# Fitting a helical minibinder to a DNA repair methyltransferase

The target is methylated-DNA--[protein]-cysteine S-methyltransferase from Chloroflexota, possibly one domain of it: MASPIYLNVMQTNLLGLIGVAVSPRGFLRLRMFQKNKQAFLSLNEEYREGLYQYSEPETRMYLEQISSYLNQELQVFNLPIDWNSYTEFQREVLEYTLAIPFGETRSYGQVAAAIDRPRASRAVGQAEKRNEVPLVIPCHRVIGSDGSLTGYGGKENTDTKADLLDFEQMILNRGAG

The starting design is a 76-residue minibinder: MRPRSPVVEEAIRDIEEFLRRSDDPEANEILRSYLSRLENPEGMSDEDVDDAAYAALALVIIYSLRARALARARRR

Predicted structure:
Amino acid sequence: MASPIYLNVMQTNLLGLIGVAVSPRGFLRLRMFQKNKQAFLSLNEEYREGLYQYSEPETRMYLEQISSYLNQELQVFNLPIDWNSYTEFQREVLEYTLAIPFGETRSYGQVAAAIDRPRASRAVGQAEKRNEVPLVIPCHRVIGSDGSLTGYGGKENTDTKADLLDFEQMILNRGAG
Amino acid sequence: MRPRSPVVEEAIRDIEEFLRRSDDPEANEILRSYLSRLENPEGMSDEDVDDAAYAALALVIIYSLRARALARARRR
Repeated sequence: MASPIYLNVMQTNLLGLIGVAVSPRGFLRLRMFQKNKQAFLSLNEEYREGLYQYSEPETRMYLEQISSYLNQELQVFNLPIDWNSYTEFQREVLEYTLAIPFGETRSYGQVAAAIDRPRASRAVGQAEKRNEVPLVIPCHRVIGSDGSLTGYGGKENTDTKADLLDFEQMILNRGAG
Repeated sequence: MRPRSPVVEEAIRDIEEFLRRSDDPEANEILRSYLSRLENPEGMSDEDVDDAAYAALALVIIYSLRARALARARRR
């Protein structure tokens, strides 16, 4: 049976226009439209399939927490994730990534070691690229061991990743001072 | 004057069609803002204008779904 998918959008200062897609099981997809033609193209393709609805009530919790994070009022998301489309390996990587604390980073090798797959750094990088809900699953906190922001395959938006890391570090420094 | 790219022309057309039928003041305010930028892109690079056009097309999709949802809520 096809589950309904609920959509909404929000304008943000740091991330520009974003869109959320939510199922009854949880957060399916966060789209960042700023300087990202592919976000529109994927939305348009899914829209033509006729499966999506607008819903303020079903999306409210997700947009409120994202807004609170961006307004420096929230550091830990409490949102369900719809895991249905992920492989078991992808889920292991992303569940570990979900637990990386605000303002901290891990290398791809550290993630691989943490899930008992110490030689799988490249596969971890591929799994991080499969993350459909960036920000909430904080793949921006996973970086190269040399500090590099590009992942394996080079598909990550390094400007957004750097902005989020700087944002989180600025907030922690303000609180420490 | 340089001709508009196809995506900009599509966005203008789709916004204007949405605005002709819409009684949603929030959606209309936002889409009129995009329309103004697309019609008068002074100071924007071609790339920035195209980027705004893609964002506008996404908004037309979402606000069209919103209009459909609001119409459903009014039925008995």

The target site combines strand residues (L7, V9, L17, Y52, Y54), a loop (F33 to N36) and helical residues (K37, F40, L43, N44, Y47). The binder lays its third helix across them, from D51 beside the loop to A69 beside target Y54. Both chains have a Y54, so its owner is specified throughout.

All structures and binding outcomes here are computed, not measured. Each candidate makes replacements in the binder and is compared with the working design, which changes only when a candidate beats it.

## The third helix and its aromatic partners

What happens with A58→Y and R66→Y?

Prediction: The candidate is predicted to bind far worse. Originally, A58 rests against target F33 and R66 against target Y54. With the tyrosines, no reliable pose emerges. A ring may crowd the space alanine occupied, though either replacement could be responsible.

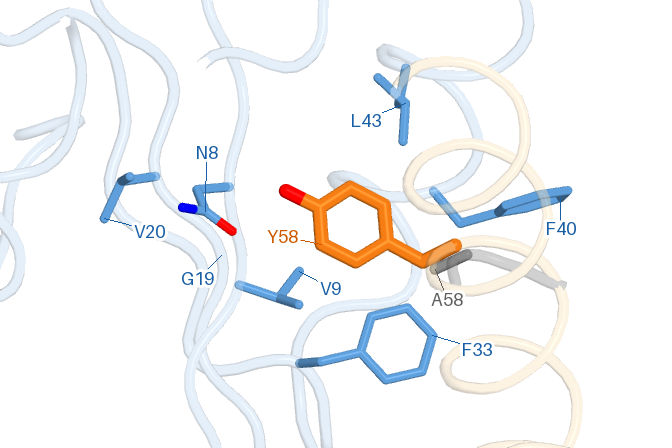
A58→Y near target F33 and F40, with the old side chain gray, the new one orange and target residues blue. Dashes in these pictures mark polar contacts in a single prediction; the text counts only contacts that most of the models share.

How do binder Y54→W, I61→F, R66→F and A69→W fare?

Prediction: They come out far behind. The original residues span target K37, F40, L43, N44, Y47 and Y54, but this candidate cannot be placed confidently. So much aromatic bulk may keep the helix from seating.

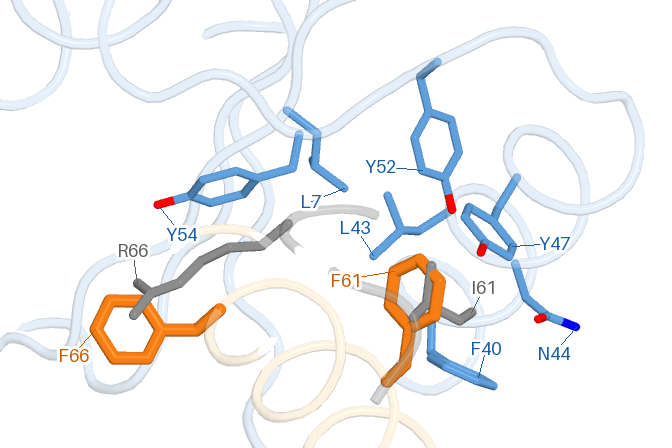
I61→F and R66→F with target L43, N44, Y47 and Y54.

What about binder Y54→K with R68→M?

Prediction: Affinity is expected to stay about the same, so neither is kept. Lysine gives up the tyrosine's packing on target K37 and F40, and position 68 loses its glancing contact with target Y47. The binder shifts, bringing I30, L57 and A58 against target L17, L43 and L41 respectively, which may compensate.

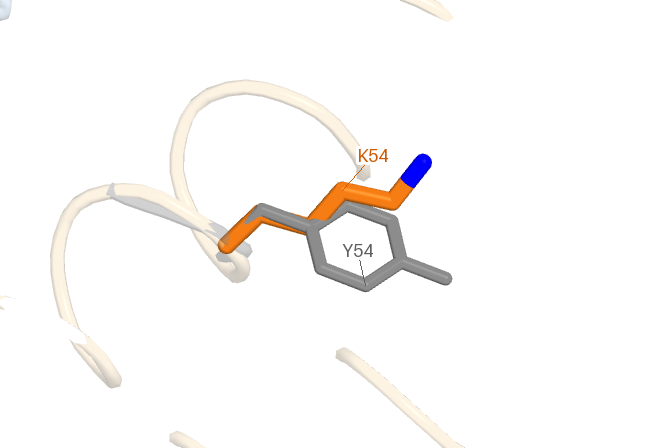
Binder Y54→K, with the old binder laid onto the new pose and no target residue close enough to draw.

## The strand surface and the loop

What do I62→V and R66→K do?

Prediction: The pair is predicted to bind better and becomes the working design. V62 keeps target L7 and V9 while trading L43 for target Y54, which K66 still touches. Binder Y34 gains a hydrogen bond to target Q11, although A69 eases away from target Y54. The smaller valine may fit the strands more comfortably, but its effect is not isolated.

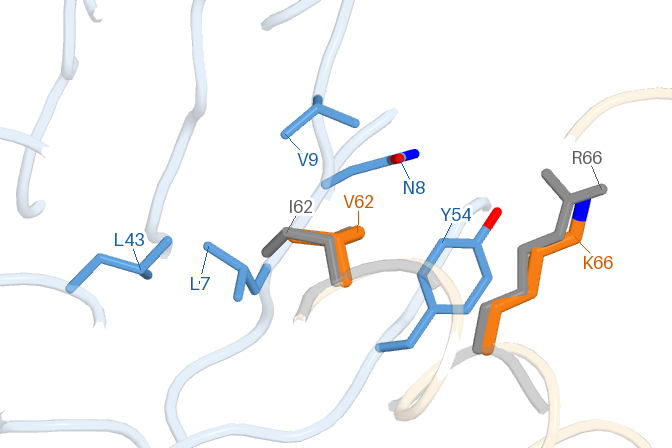
I62→V and R66→K with target L7, V9, L43 and Y54.

Where do binder Y34→L, D51→W, Y54→E and K66→A lead?

Prediction: The effect is strongly negative, with no dependable pose. The groups that hydrogen-bonded to target Q11 and the K35 backbone are gone, as are side chains that packed on target F40 and Y54. Too much changes to assign blame.

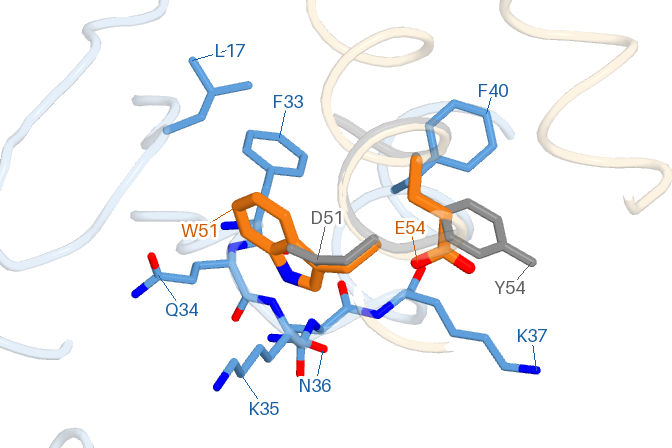
Binder D51→W and Y54→E, laid onto the earlier pose near target K35, K37 and F40.

How does the binder respond to D51→V, Y54→R, L59→I and L65→I?

Prediction: It is expected to bind much worse. V51 cannot make aspartate's hydrogen bond to the target K35 backbone and touches K37 instead, while R54 finds no lasting partner. In the shifted pose, I59 adds target F33 and I65 leaves Y47 for Y52 and Q53. These gains apparently cannot offset the lost grip around the loop and F40.

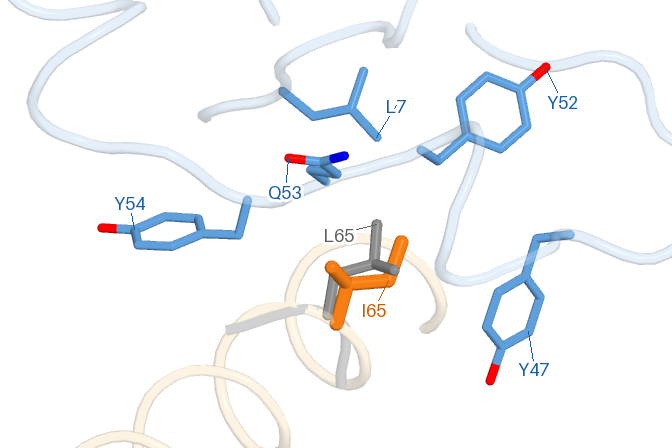
L65→I with target Y47, Y52, Q53 and Y54.

And Y34→F with L65→I?

Prediction: This pair comes out far behind. Without its hydroxyl, F34 loses the hydrogen bond to target Q11. I65 retains target Y47 and Y54 and adds Y52 and Q53, so touching more residues does not guarantee a better design. Isoleucine's branch near the backbone may suit this helix less than leucine's shape.

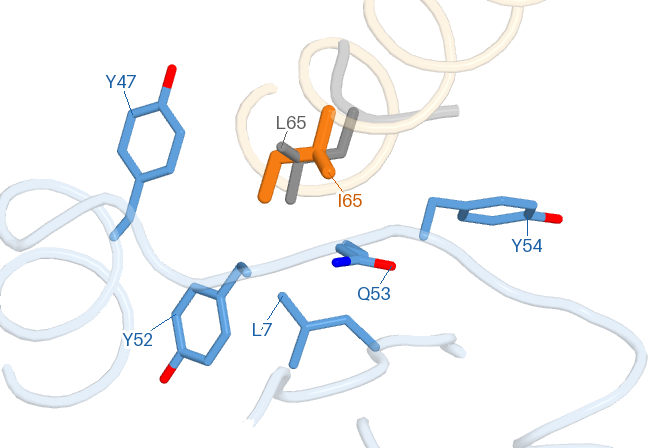
L65→I among target L7, Y47, Y52 and Y54.

What follows from I30→V and V62→E?

Prediction: A large drop in affinity is expected. Position 30 has no stable target contact before or after. E62 still meets target L7 and V9 but loses target Y54, and the hydrogen bonds to target Q11 and K35 disappear. A charge against hydrophobic strands is the likely cost.

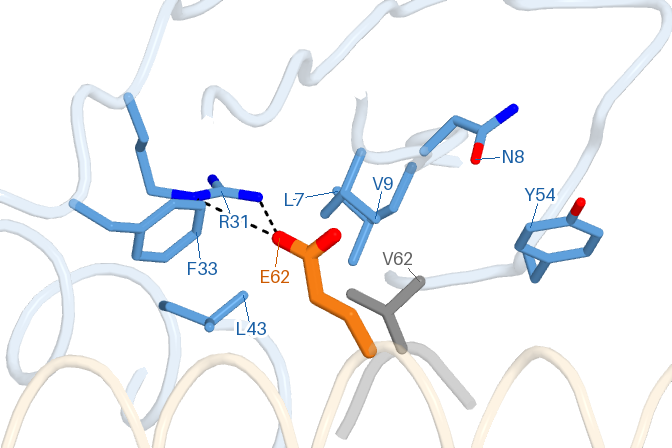
V62→E with target L7, V9, L43 and Y54.

## Around target F33 and F40

How do L57→T, A58→N, L59→Y and L65→V work together?

Prediction: The candidate is predicted to bind far worse and has no trustworthy pose. The original residues cover target F40, F33, L17 and the tyrosine cluster. Adding polar groups and reshaping that face probably spoils its hydrophobic fit.

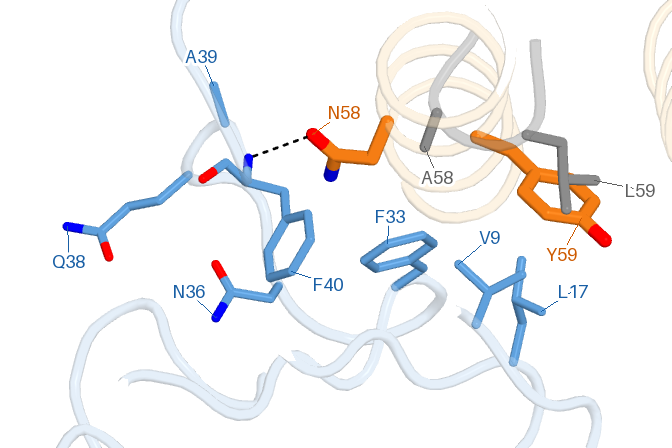
A58→N and L59→Y near target L17, F33 and F40.

What is the effect of L57→M and R68→A?

Prediction: It is roughly neutral, and the working design stands. Methionine, also flexible and hydrophobic, takes over leucine's contact with target F40. R68 only grazed target Y47, so alanine has little to lose.

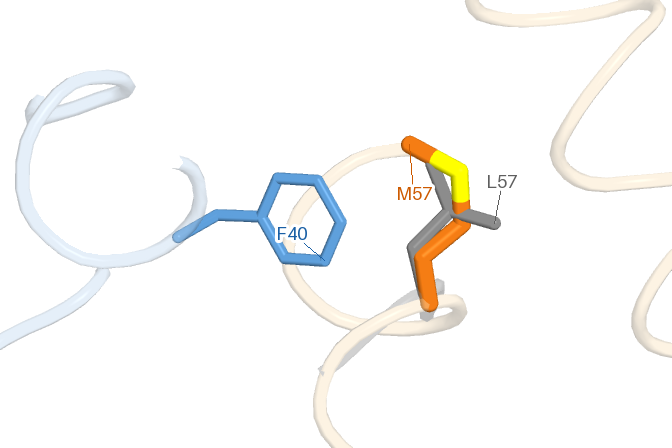
L57→M beside target F40.

What about binder Y54→K, A58→Q, I61→L and L65→F?

Prediction: The effect is strongly negative, and the binder's placement becomes uncertain. Contacts from target F33 through the tyrosine cluster are all at stake. The earlier candidate carrying K54 held level, which casts suspicion on the other replacements or the combination.

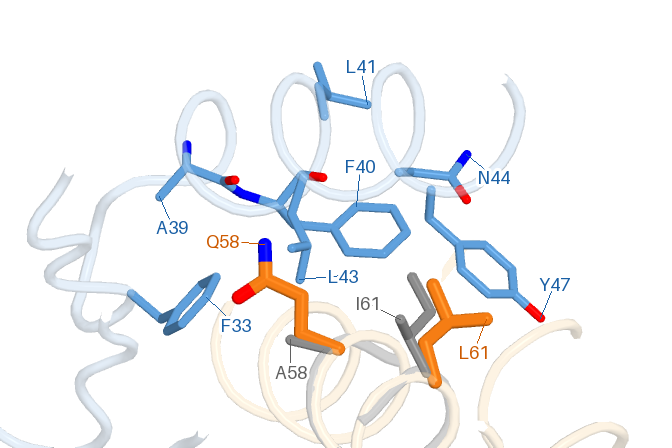
A58→Q and I61→L, laid onto the earlier pose near target F33, L43 and Y47.

How do binder Y54→E, A58→Q, K66→R and A69→L compare?

Prediction: They come out far behind. The pose moves: E54 has no steady partner, and Q58 leaves target F33 to hydrogen-bond with the L41 backbone. R66 hydrogen-bonds to target Y54, which L69 merely brushes. Binder E47 and D51 form salt bridges with target K37, but the bonds to Q11 and K35 vanish. The new polar contacts seem a poor exchange for the original seating.

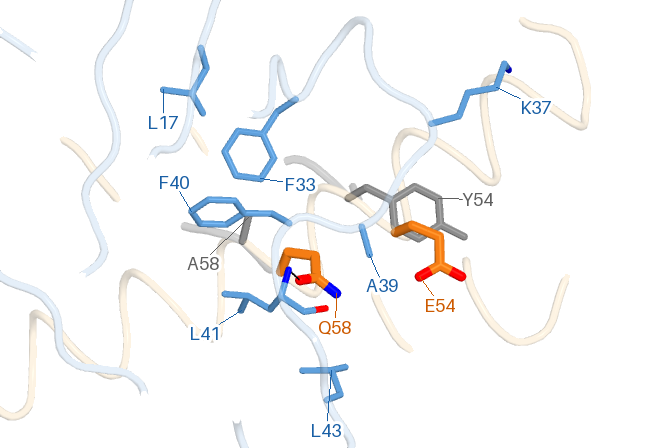
Binder A58→Q and Y54→E with target F33, K37, F40 and L41.

## The target helix and the edges of the site

What happens with Y34→S and I61→W?

Prediction: They are expected to reduce affinity sharply. Serine no longer reaches target Q11. Tryptophan keeps isoleucine's partners, target L43, N44 and Y47, and adds F40. The contacts alone do not clearly explain so large a drop.

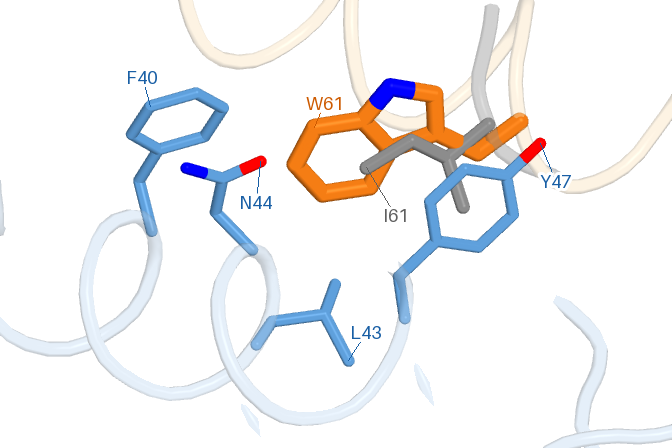
I61→W against target F40, L43, N44 and Y47.

What do A55→I, L57→M, S64→T and R68→Q bring?

Prediction: They are expected to enhance affinity, and this becomes the working design. A55 hardly reached target L17, whereas I55 packs against both L17 and F33. M57 holds target F40, T64 grazes Y47 as Q68 leaves it, and A69 regains target Y54. Filling hydrophobic space at 55 is the plausible gain, though it is not tested alone. Binder Y34's hydrogen bond to target Q11 is lost, so that bond appears dispensable.

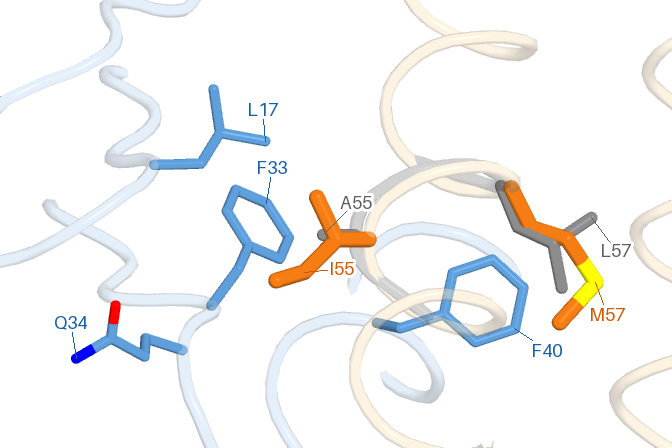
A55→I and L57→M with target L17, F33 and F40.

How does the binder take Y54→W with K66→V?

Prediction: It is predicted to bind far worse, with no convincing pose. Tryptophan may fit poorly where tyrosine met target K37 and F40, or valine may lack lysine's reach to target Y54.

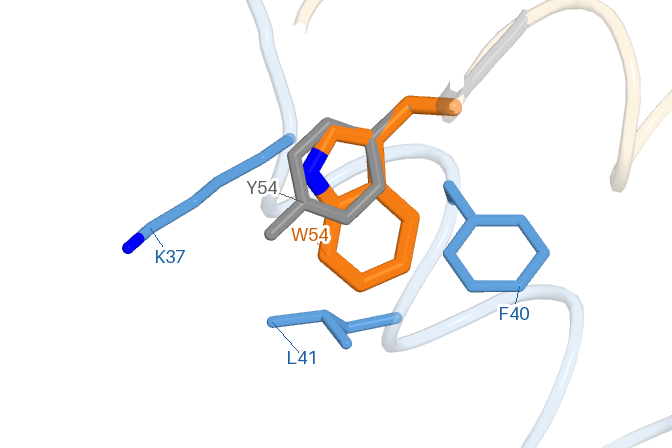
Binder Y54→W, laid onto the earlier pose near target K37, F40 and L41.

Where do I55→V, A58→E, L65→K and A69→N leave the design?

Prediction: It comes out far behind. V55 keeps target F33 but loses L17, and E58 leaves F33 for the backbone of F40 and L41. K65 retains only Y52 among the target tyrosines, while N69 still touches target Y54. The shifted binder gains salt bridges to target K37 but releases K35. Charges appear ill suited to these nonpolar positions.

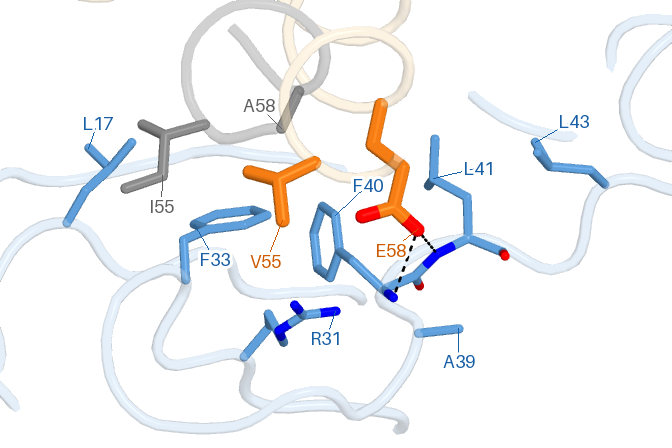
A58→E and I55→V with target L17, F33, F40 and L41.

What do I61→A and K66→A do?

Prediction: The effect is strongly negative, and no pose can be assigned with confidence. Alanine is probably too short to replace I61 against target L43, N44 and Y47, or K66 against target Y54.

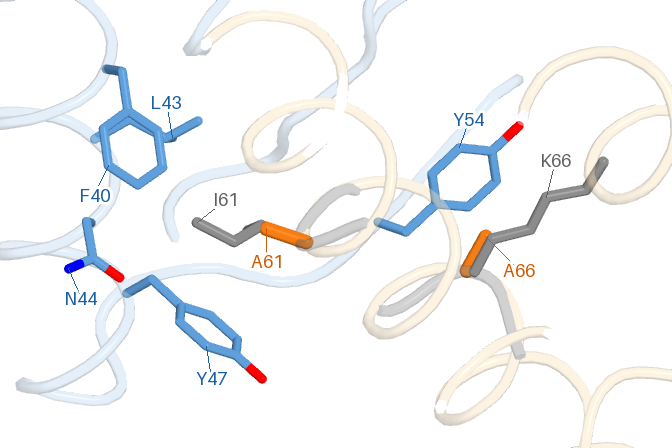
I61→A and K66→A, laid onto the earlier pose near target L43, N44, Y47 and Y54.

## What this target wants

The best design carries A55→I, L57→M, I62→V, S64→T, R66→K and R68→Q. It is predicted to bind far better than the start, with a confidently modelled interface.

Final sequence: MRPRSPVVEEAIRDIEEFLRRSDDPEANEILRSYLSRLENPEGMSDEDVDDAAYIAMALVIVYTLKAQALARARRR

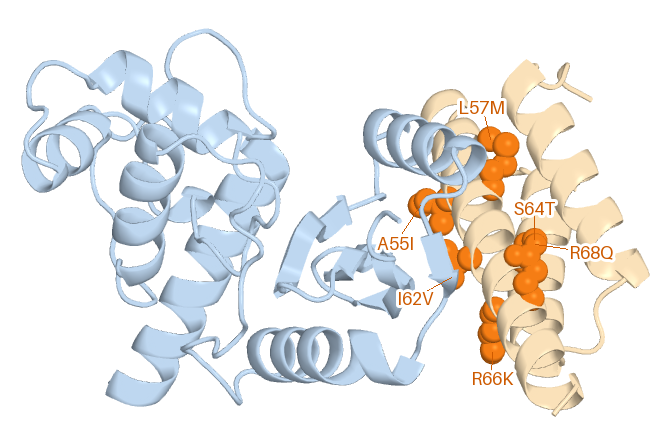
The final complex, with the target pale blue, the binder pale orange and side chains that differ from the start as orange spheres.

The predictions favor a third helix with a closely fitted hydrophobic face, although replacements always came in groups, so individual preferences are inferred. That means isoleucine at 55 against target L17 and F33, leucine or methionine at 57 against F40, a small alanine at 58 against F33, and leucine at 59 against L17. Further along, binder I61 meets the target helix, V62 the strands, and L65 the tyrosine cluster.

At the ends, the predictions favor D51 for its hydrogen bond to the target K35 backbone, and a long side chain such as K66, alongside A69, against target Y54. Binder Y54 suits target K37 and F40, though one candidate with lysine holds level. Position 68 is tolerant.

The predictions discourage charged or larger residues at 58, a charge at 62, departures from I61 and L65, and added aromatic bulk. Extra salt bridges do not rescue candidates that lose the hydrophobic fit.